# Substitutions in a minibinder against a Bacteroidota natural product

The target was a natural product from Bacteroidota.

Target sequence: MRFQIKKITLNIEGKEVVAIPVSDEELNKVKIHLEKSYKDKECTCGDQWCSPDGFWWVCSLGRENNCIWFKTDWRCNP

Starting binder sequence: GLLSFRYEVPVPEESIPAFERLAEEFRKEGKGYGEYPVRFGKDEAIISLSTENEDGTIWEIEIKAPSWKVANKALEVIQEKVEELAKEQ

Here is the predicted structure of the unmutated complex.
């Protein structure tokens, strides 16, 4: 069985940060910025990116041994 | 310090016994609360497994680790262990 992770919750300094898989729609909105920021490879697990949408994205194992982007509710300045 | 990463994982019915067996192994080998340490060189992660619902179709994997990178390595270890246990059925 390969994992299909629906949600990641992390605790940073007593604050819960929730990350959910980035939808195809959200990926499409930032696709050009992703292509400029990342090489031909998919994201590497453990990667963090301040997306143009103003939120941190984290790359984590999401399905079938593949690392995918999860969008957090943690703000950043792109 | 260690960060806490909690992963919500839906589990197909056929895989529930493998998750339950893995949780039992962690209780036997862990530090008395079902916490299982794994090491990656100088780094260490601590893994806990529990169900989020009564029928065992949603599990929580908690990983205490120094970084996202170490947490993902520990998650891969759990995936491999579950696959191995599922094959023994």
């Amino acid at each position: 069985m390969r994992f299909q992770i629906k949600k990641i919750t992390l605790n940073i300094e007593g604050k819960e940060v929730v990350a959910i898989p980035v939808s195809d729609e959200e990926l499409n909105k930032v696709k050009i910025h992703l292509e400029k920021s990342y090489k031909d490879k998919e994201c590497t697990c453990g990667d963090q990116w301040c997306s143009p949408d103003g939120f941190w994205w984290v790359c984590s194992l999401g399905r079938e041994n593949n690392c995918i982007w999860f969008k957090t509710d943690w703000r950043c300045n792109p | 310090g260690l960060l806490s990463f909690r992963y919500e994982v839906p589990v197909p019915e056929e895989s529930i016994p493998a998750f339950e067996r893995l949780a039992e192994e962690f209780r036997k080998e862990g530090k008395g609360y079902g916490e299982y340490p794994v090491r990656f060189g100088k780094d260490e992660a601590i893994i806990s497994l529990s169900t989020e619902n009564e029928d065992g179709t949603i599990w929580e994997i908690e990983i205490k680790a120094p970084s996202w990178k170490v947490a993902n390595k520990a998650l891969e270890v759990i995936q491999e262990k579950v696959e191995e246990l599922a094959k023994e059925q």

All structures were modeled, and the effects on binding are computed estimates, untested by experiment.

Trial 1. Predicted binding after S4L and N72W was weaker than for the starting sequence, which remained the working design. In the binder's second helix, Asn72 had hydrogen-bonded to target Ser60 and the backbone of Leu61. Tryptophan lay against target Cys45, Leu61 and Cys67 but made neither bond. In the binder's first strand, Leu4 kept the backbone bond to target Asn11, so position 72 was the likelier cause.

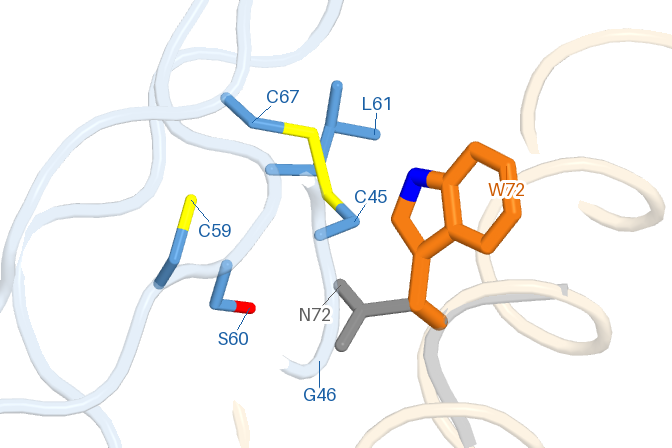
N72W, with the old side chain in gray, the new one in orange, and target residues including Cys45, Ser60, Leu61 and Cys67 in blue. Here and below, any dashes link polar atoms that lie close in one sampled model; the text counts only contacts that most of the models share.

Trial 2. The computed verdict on Q79D was a gain, and the variant became the working design. Gln79, in the binder's second helix, had hydrogen-bonded to target Asn65 and the backbone of Phe3. The shorter aspartate gave up those bonds and rested against target Met1 and Phe3. A negative charge may have suited the target's amino-terminal segment, which includes Arg2, although Asp79 formed no salt bridge in this model.

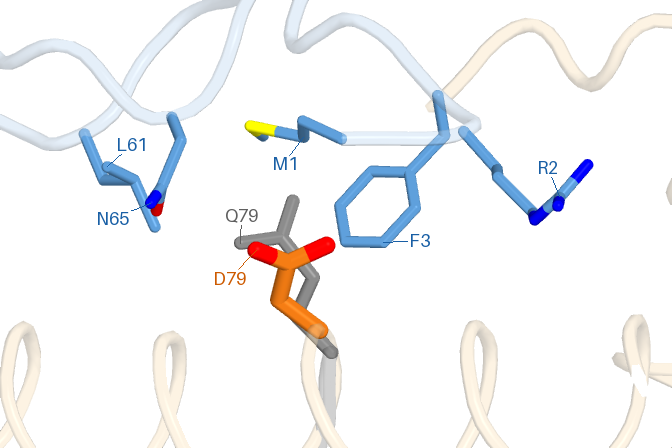
Q79D beside target Met1, Arg2, Phe3, Leu61 and Asn65.

Trial 3. With R6Y, P10A and S15N installed, the design was predicted to be a superior binder, and all three were carried forward. Binder Ala10 gained a backbone hydrogen bond with target Gln4, plausibly because alanine has the amide hydrogen that proline lacks. Asn15, in the first helix, settled against target Arg2, which also formed a salt bridge with binder Asp79. Binder Tyr6 still paired with target Thr9 but lost the salt bridge to Glu16. No single substitution could be given the credit.

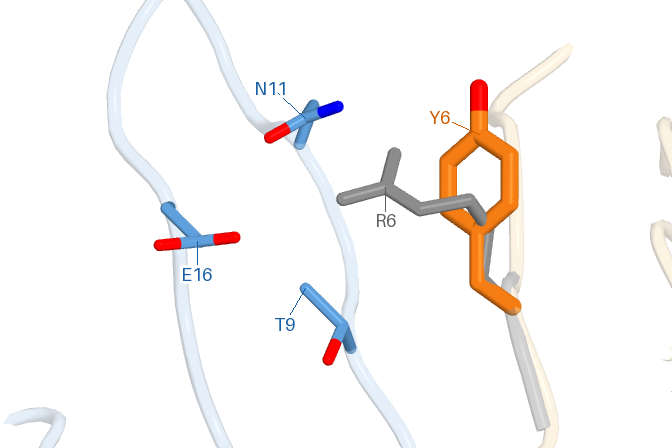
R6Y beside target Thr9, Asn11 and Glu16.

Trial 4. The L3N mutant looked like a wash in the predictions and was not kept. Leu3, early in the binder's first strand, had leaned on target Leu10, whereas asparagine only grazed Ile12. That hydrophobic contact appeared to be dispensable.

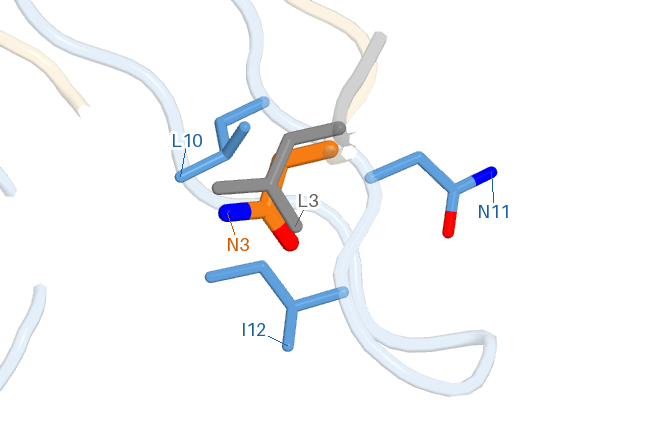
L3N near target Leu10, Asn11 and Ile12.

Trial 5. With Y6I, Y7R and E8D present, the binder's hold was expected to loosen greatly, and the working design stood. These first-strand positions had paired with the backbone of target Lys6, Lys7 and Thr9, while binder Tyr7 covered target Ile5 and Ile8. None of the new residues kept a stable contact, and the binder docked differently. Placing a charge against two isoleucines may have disrupted the pairing, as may aspartate's low preference for strands.

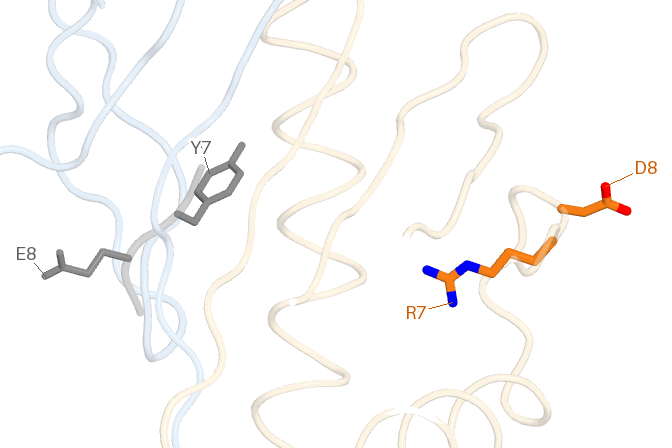
E8D and Y7R, with the earlier binder superimposed on the variant's pose.

Trial 6. Modeled binding after Y6R and N72L was much weaker, and the pair was dropped. Binder Arg6 recovered its salt bridge to target Glu16. Binder Leu72 still touched target Cys45 and Ser60, but its nonpolar side chain could not hydrogen-bond to Ser60 or the Leu61 backbone. Together with trial 1, this suggested that the site preferred asparagine's polar amide to a hydrophobic group.

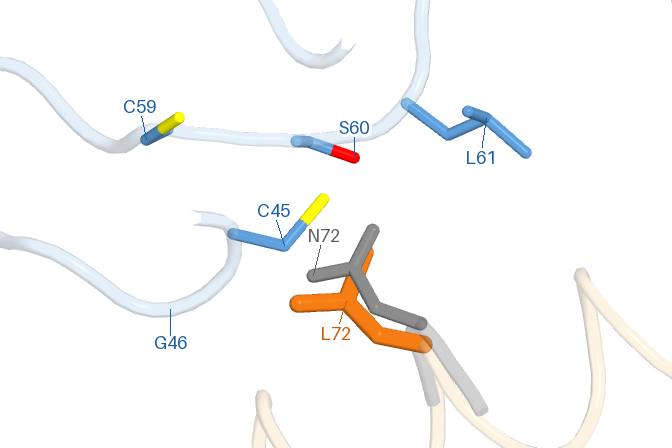
N72L among target Cys45, Gly46, Cys59, Ser60 and Leu61.

Trial 7. The prediction for E52L and E76R was essentially no change, so the working design stayed as it was. Binder position 52, in a loop, had no lasting contact with the target as either residue. In the second helix, Arg76 reached target Leu61, which the glutamate had not. Elsewhere, binder Asn15 gained hydrogen bonds to target Arg2 while binder Pro12 lost its contacts, and these shifts may have offset each other.

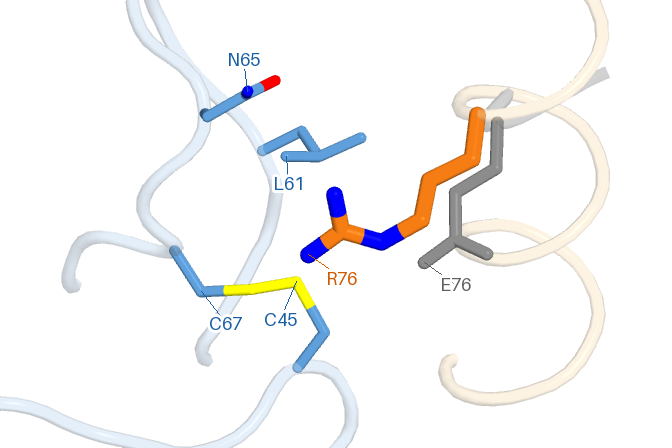
E76R near target Cys45, Leu61, Asn65 and Cys67.

Trial 8. Carrying Y7V and V11A, the design was computed to be a far inferior binder and was set aside. Binder Val7 still met target Ile5 and Ile8, while Ala11, further along the strand, lost only a marginal contact with target Arg2. Binder Trp68 also parted from target Leu10. Valine may have been too small to fill the space of the aromatic ring, although an effect of V11A on the binder's own fold could not be excluded.

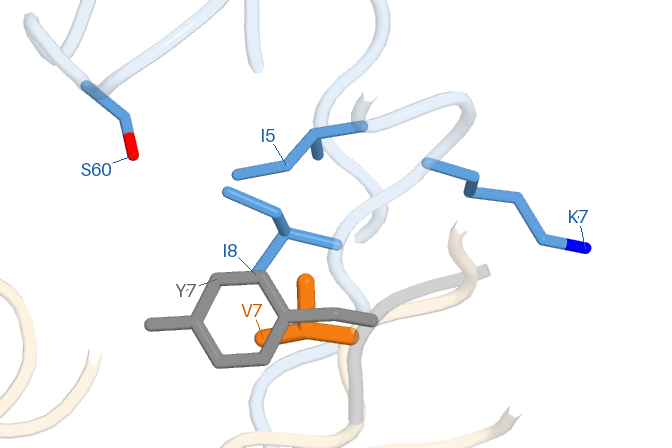
Y7V beside target Ile5, Lys7, Ile8 and Ser60.

Trial 9. The mutant with L3Q, W68L and N72L looked like a large step backward in the models and was discarded. Trp68, in the binder's second helix, had lain across target Ile8, Leu10 and Val58, whereas leucine only brushed Gly46, Val58 and Cys59. Binder Leu72 again lacked the asparagine's hydrogen bonds, and Gln3 left target Leu10. Since position 3 had tolerated a polar residue in trial 4, the helix substitutions were the more probable causes.

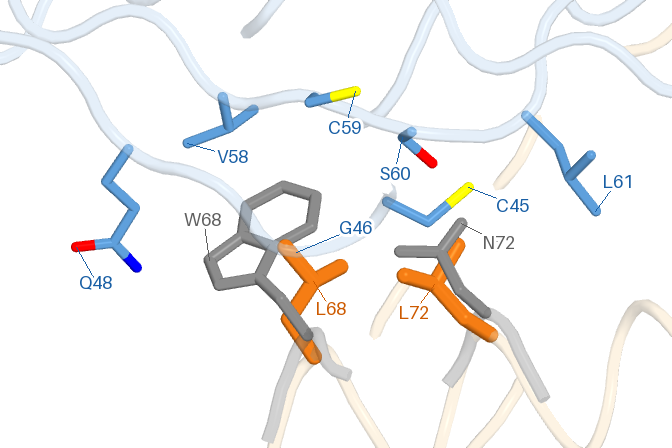
N72L and W68L with target residues including Cys45, Gln48, Val58 and Ser60.

Trial 10. With Y7H and P12A in place, the binder's predicted grip held about steady, and neither was adopted. Binder His7 kept the contacts with target Ile5 and Ile8, which fitted the idea that a flat ring suited this position. In the loop after the strand, Ala12 added a backbone hydrogen bond with target Arg2 but no longer touched Met1. A benefit from one substitution could have masked a cost from the other.

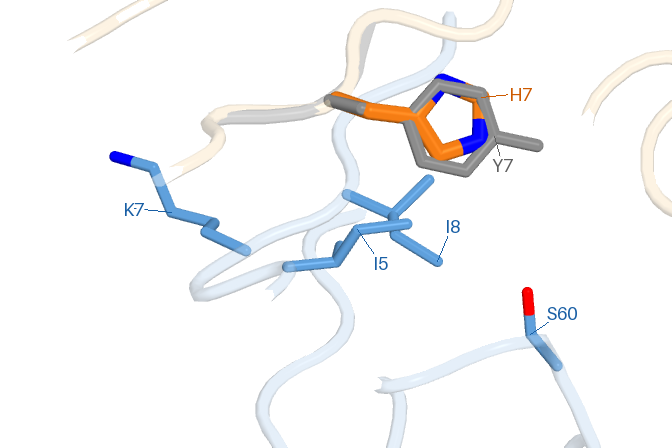
Y7H beside target Ile5, Lys7, Ile8 and Ser60.

Trial 11. Computed binding after E25I, W68L and L75V was weaker, leaving the working design unchanged. Binder position 25, in the first helix, stayed out of the interface. Binder Leu68 reached target Val58 but not Ile8 or Leu10, and Val75, in the same helix, exchanged target Ile5 for Phe3 while keeping Leu61. Smaller side chains probably covered this hydrophobic surface less completely, in line with trial 9.

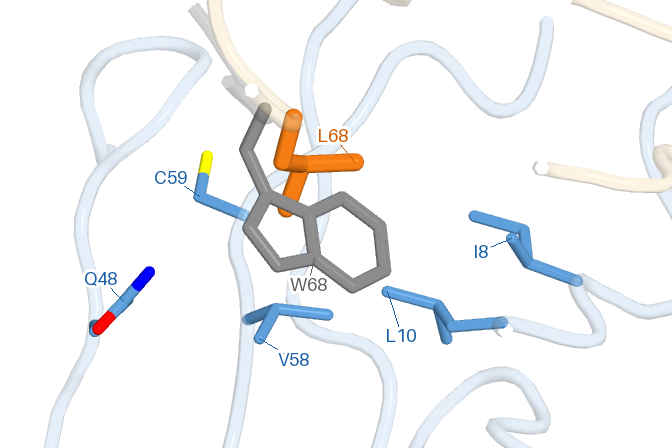
W68L facing target Ile8, Leu10, Gln48, Val58 and Cys59.

Trial 12. The modeled result for N15Y and F19M was a loss, and both first-helix substitutions were left behind. Binder Tyr15 lay against target Arg2, as asparagine had. Binder Phe19 had rested on target Phe3, which methionine scarcely reached. Losing that aromatic pairing was a reasonable explanation, though the bulk of Tyr15 may also have mattered, and binder Asp79 lost its contacts with target Glu64 and Asn65.

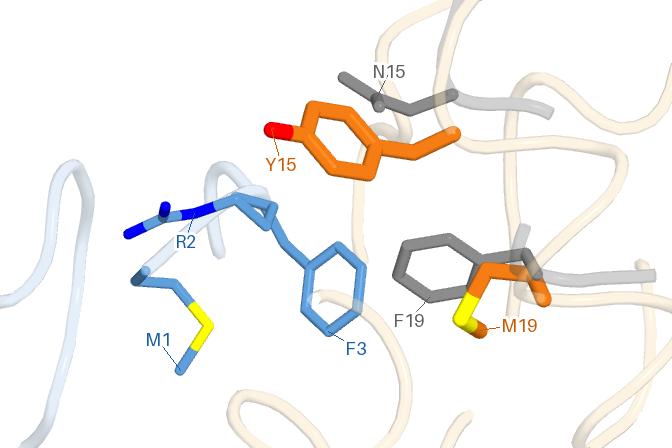
N15Y and F19M next to target Met1, Arg2 and Phe3.

Trial 13. With S4H and N15V installed, the design was predicted to be a roughly equivalent binder and was not retained. Binder His4 made a backbone hydrogen bond with target Asn11, something serine and leucine had also done in earlier models. Binder Val15 stayed against target Arg2, although the salt bridge from binder Asp79 to that arginine disappeared. Neither substituted position seemed to depend strictly on its previous side chain.

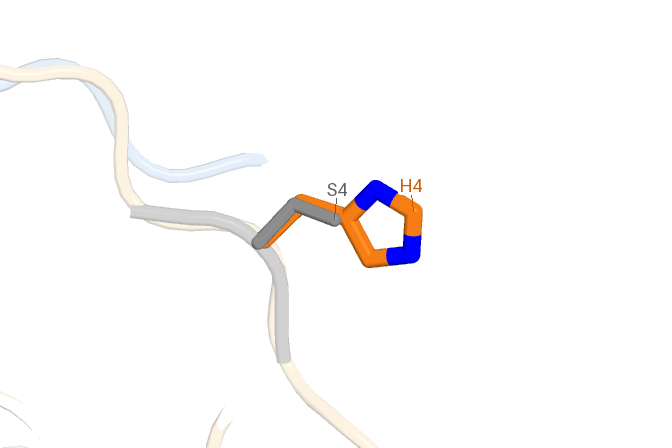
S4H on the binder, with no target residue near enough to be drawn.

Trial 14. The E8A and A10E mutant looked about even with the working design in the predictions and did not replace it. Binder Ala8 kept the backbone bonds to target Lys6 and Lys7. Binder Glu10 kept the bond to target Gln4 and added a salt bridge to Lys6. In effect the negative charge moved along the strand, and the result suggested that backbone pairing mattered more here than the side chains did.

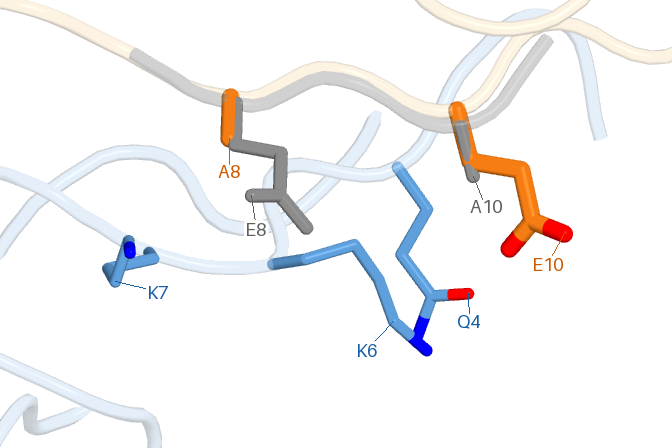
E8A and A10E opposite target Gln4, Lys6 and Lys7.

Trial 15. Given S4D, L75K and E83G, the binder's hold was predicted to loosen sharply, and the variant was rejected. Binder Lys75 hydrogen-bonded to target Ser60 but brought a charge beside the hydrophobic Ile5 and Leu61, and binder Asn72 lost its bond to the target's Leu61 backbone. Binder Gly83 gave up most of the contact with target Arg2 and may have destabilized the second helix. Either change seemed a likelier cause than binder Asp4, which paired with the backbone of target Asn11.

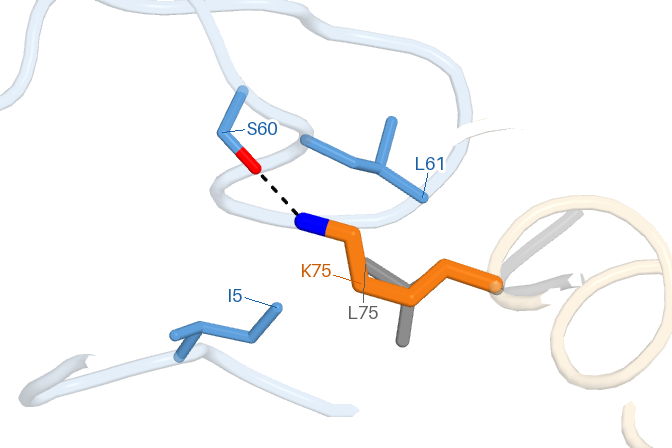
L75K beside target Ile5, Ser60 and Leu61.

Trial 16. Predicted binding after Y6R and E76R was stronger, and both entered the working design. Binder Arg6 restored the salt bridge to target Glu16 while staying paired with Thr9, and binder Arg76 lay against target Leu61. Binder Trp68 also gained contact with target Gly46 and a hydrogen bond to the Asp47 backbone. Neither substitution had been tried alone, so their shares were unclear, but the result pointed further to N72L as the problem in trial 6.

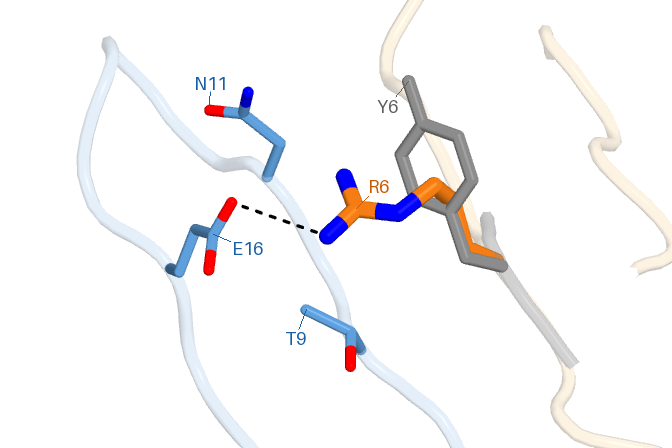
Y6R beside target Thr9, Asn11 and Glu16.

The best design overall came from trial 16 and was predicted to bind far better than the start, with a confidently modeled interface. It carried P10A, S15N, E76R and Q79D, position 6 having returned to arginine.

Final binder sequence: GLLSFRYEVAVPEENIPAFERLAEEFRKEGKGYGEYPVRFGKDEAIISLSTENEDGTIWEIEIKAPSWKVANKALRVIDEKVEELAKEQ

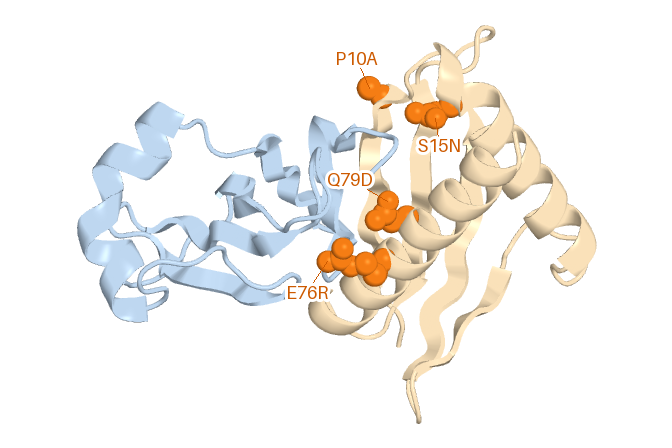
The final complex, with the target in pale blue, the binder in pale orange, and the P10A, S15N, E76R and Q79D side chains as orange spheres.

The predictions favored a binder whose first strand, from position 4 to 10, paired with the target's backbone between Gln4 and Asn11. Along that binder strand, they supported a residue other than proline at 10 and a ring at 7 over target Ile5 and Ile8. Arginine at 6 complemented target Glu16, though tyrosine was also accepted. Binder positions 3, 4 and 8 tolerated some variation.

On the binder's helices, the models favored tryptophan at 68 across target Ile8, Leu10 and Val58, asparagine at 72 near target Cys45, and leucine at 75 against target Ile5 and Leu61. Asn72 no longer showed its hydrogen bonds in the final model, so the reason for that preference remained uncertain. Around target residues Met1 to Phe3, the preferred binder presented an aromatic Phe19, a compact Asn15 and the acidic Asp79 and Glu83, with Arg76 on nearby target Leu61. The changes to avoid, all inferred from combined substitutions, were a charge at binder position 7 or 75, a small aliphatic residue at 7, loss of the ring at 19 or 68, a hydrophobic residue at 72, and glycine at 83.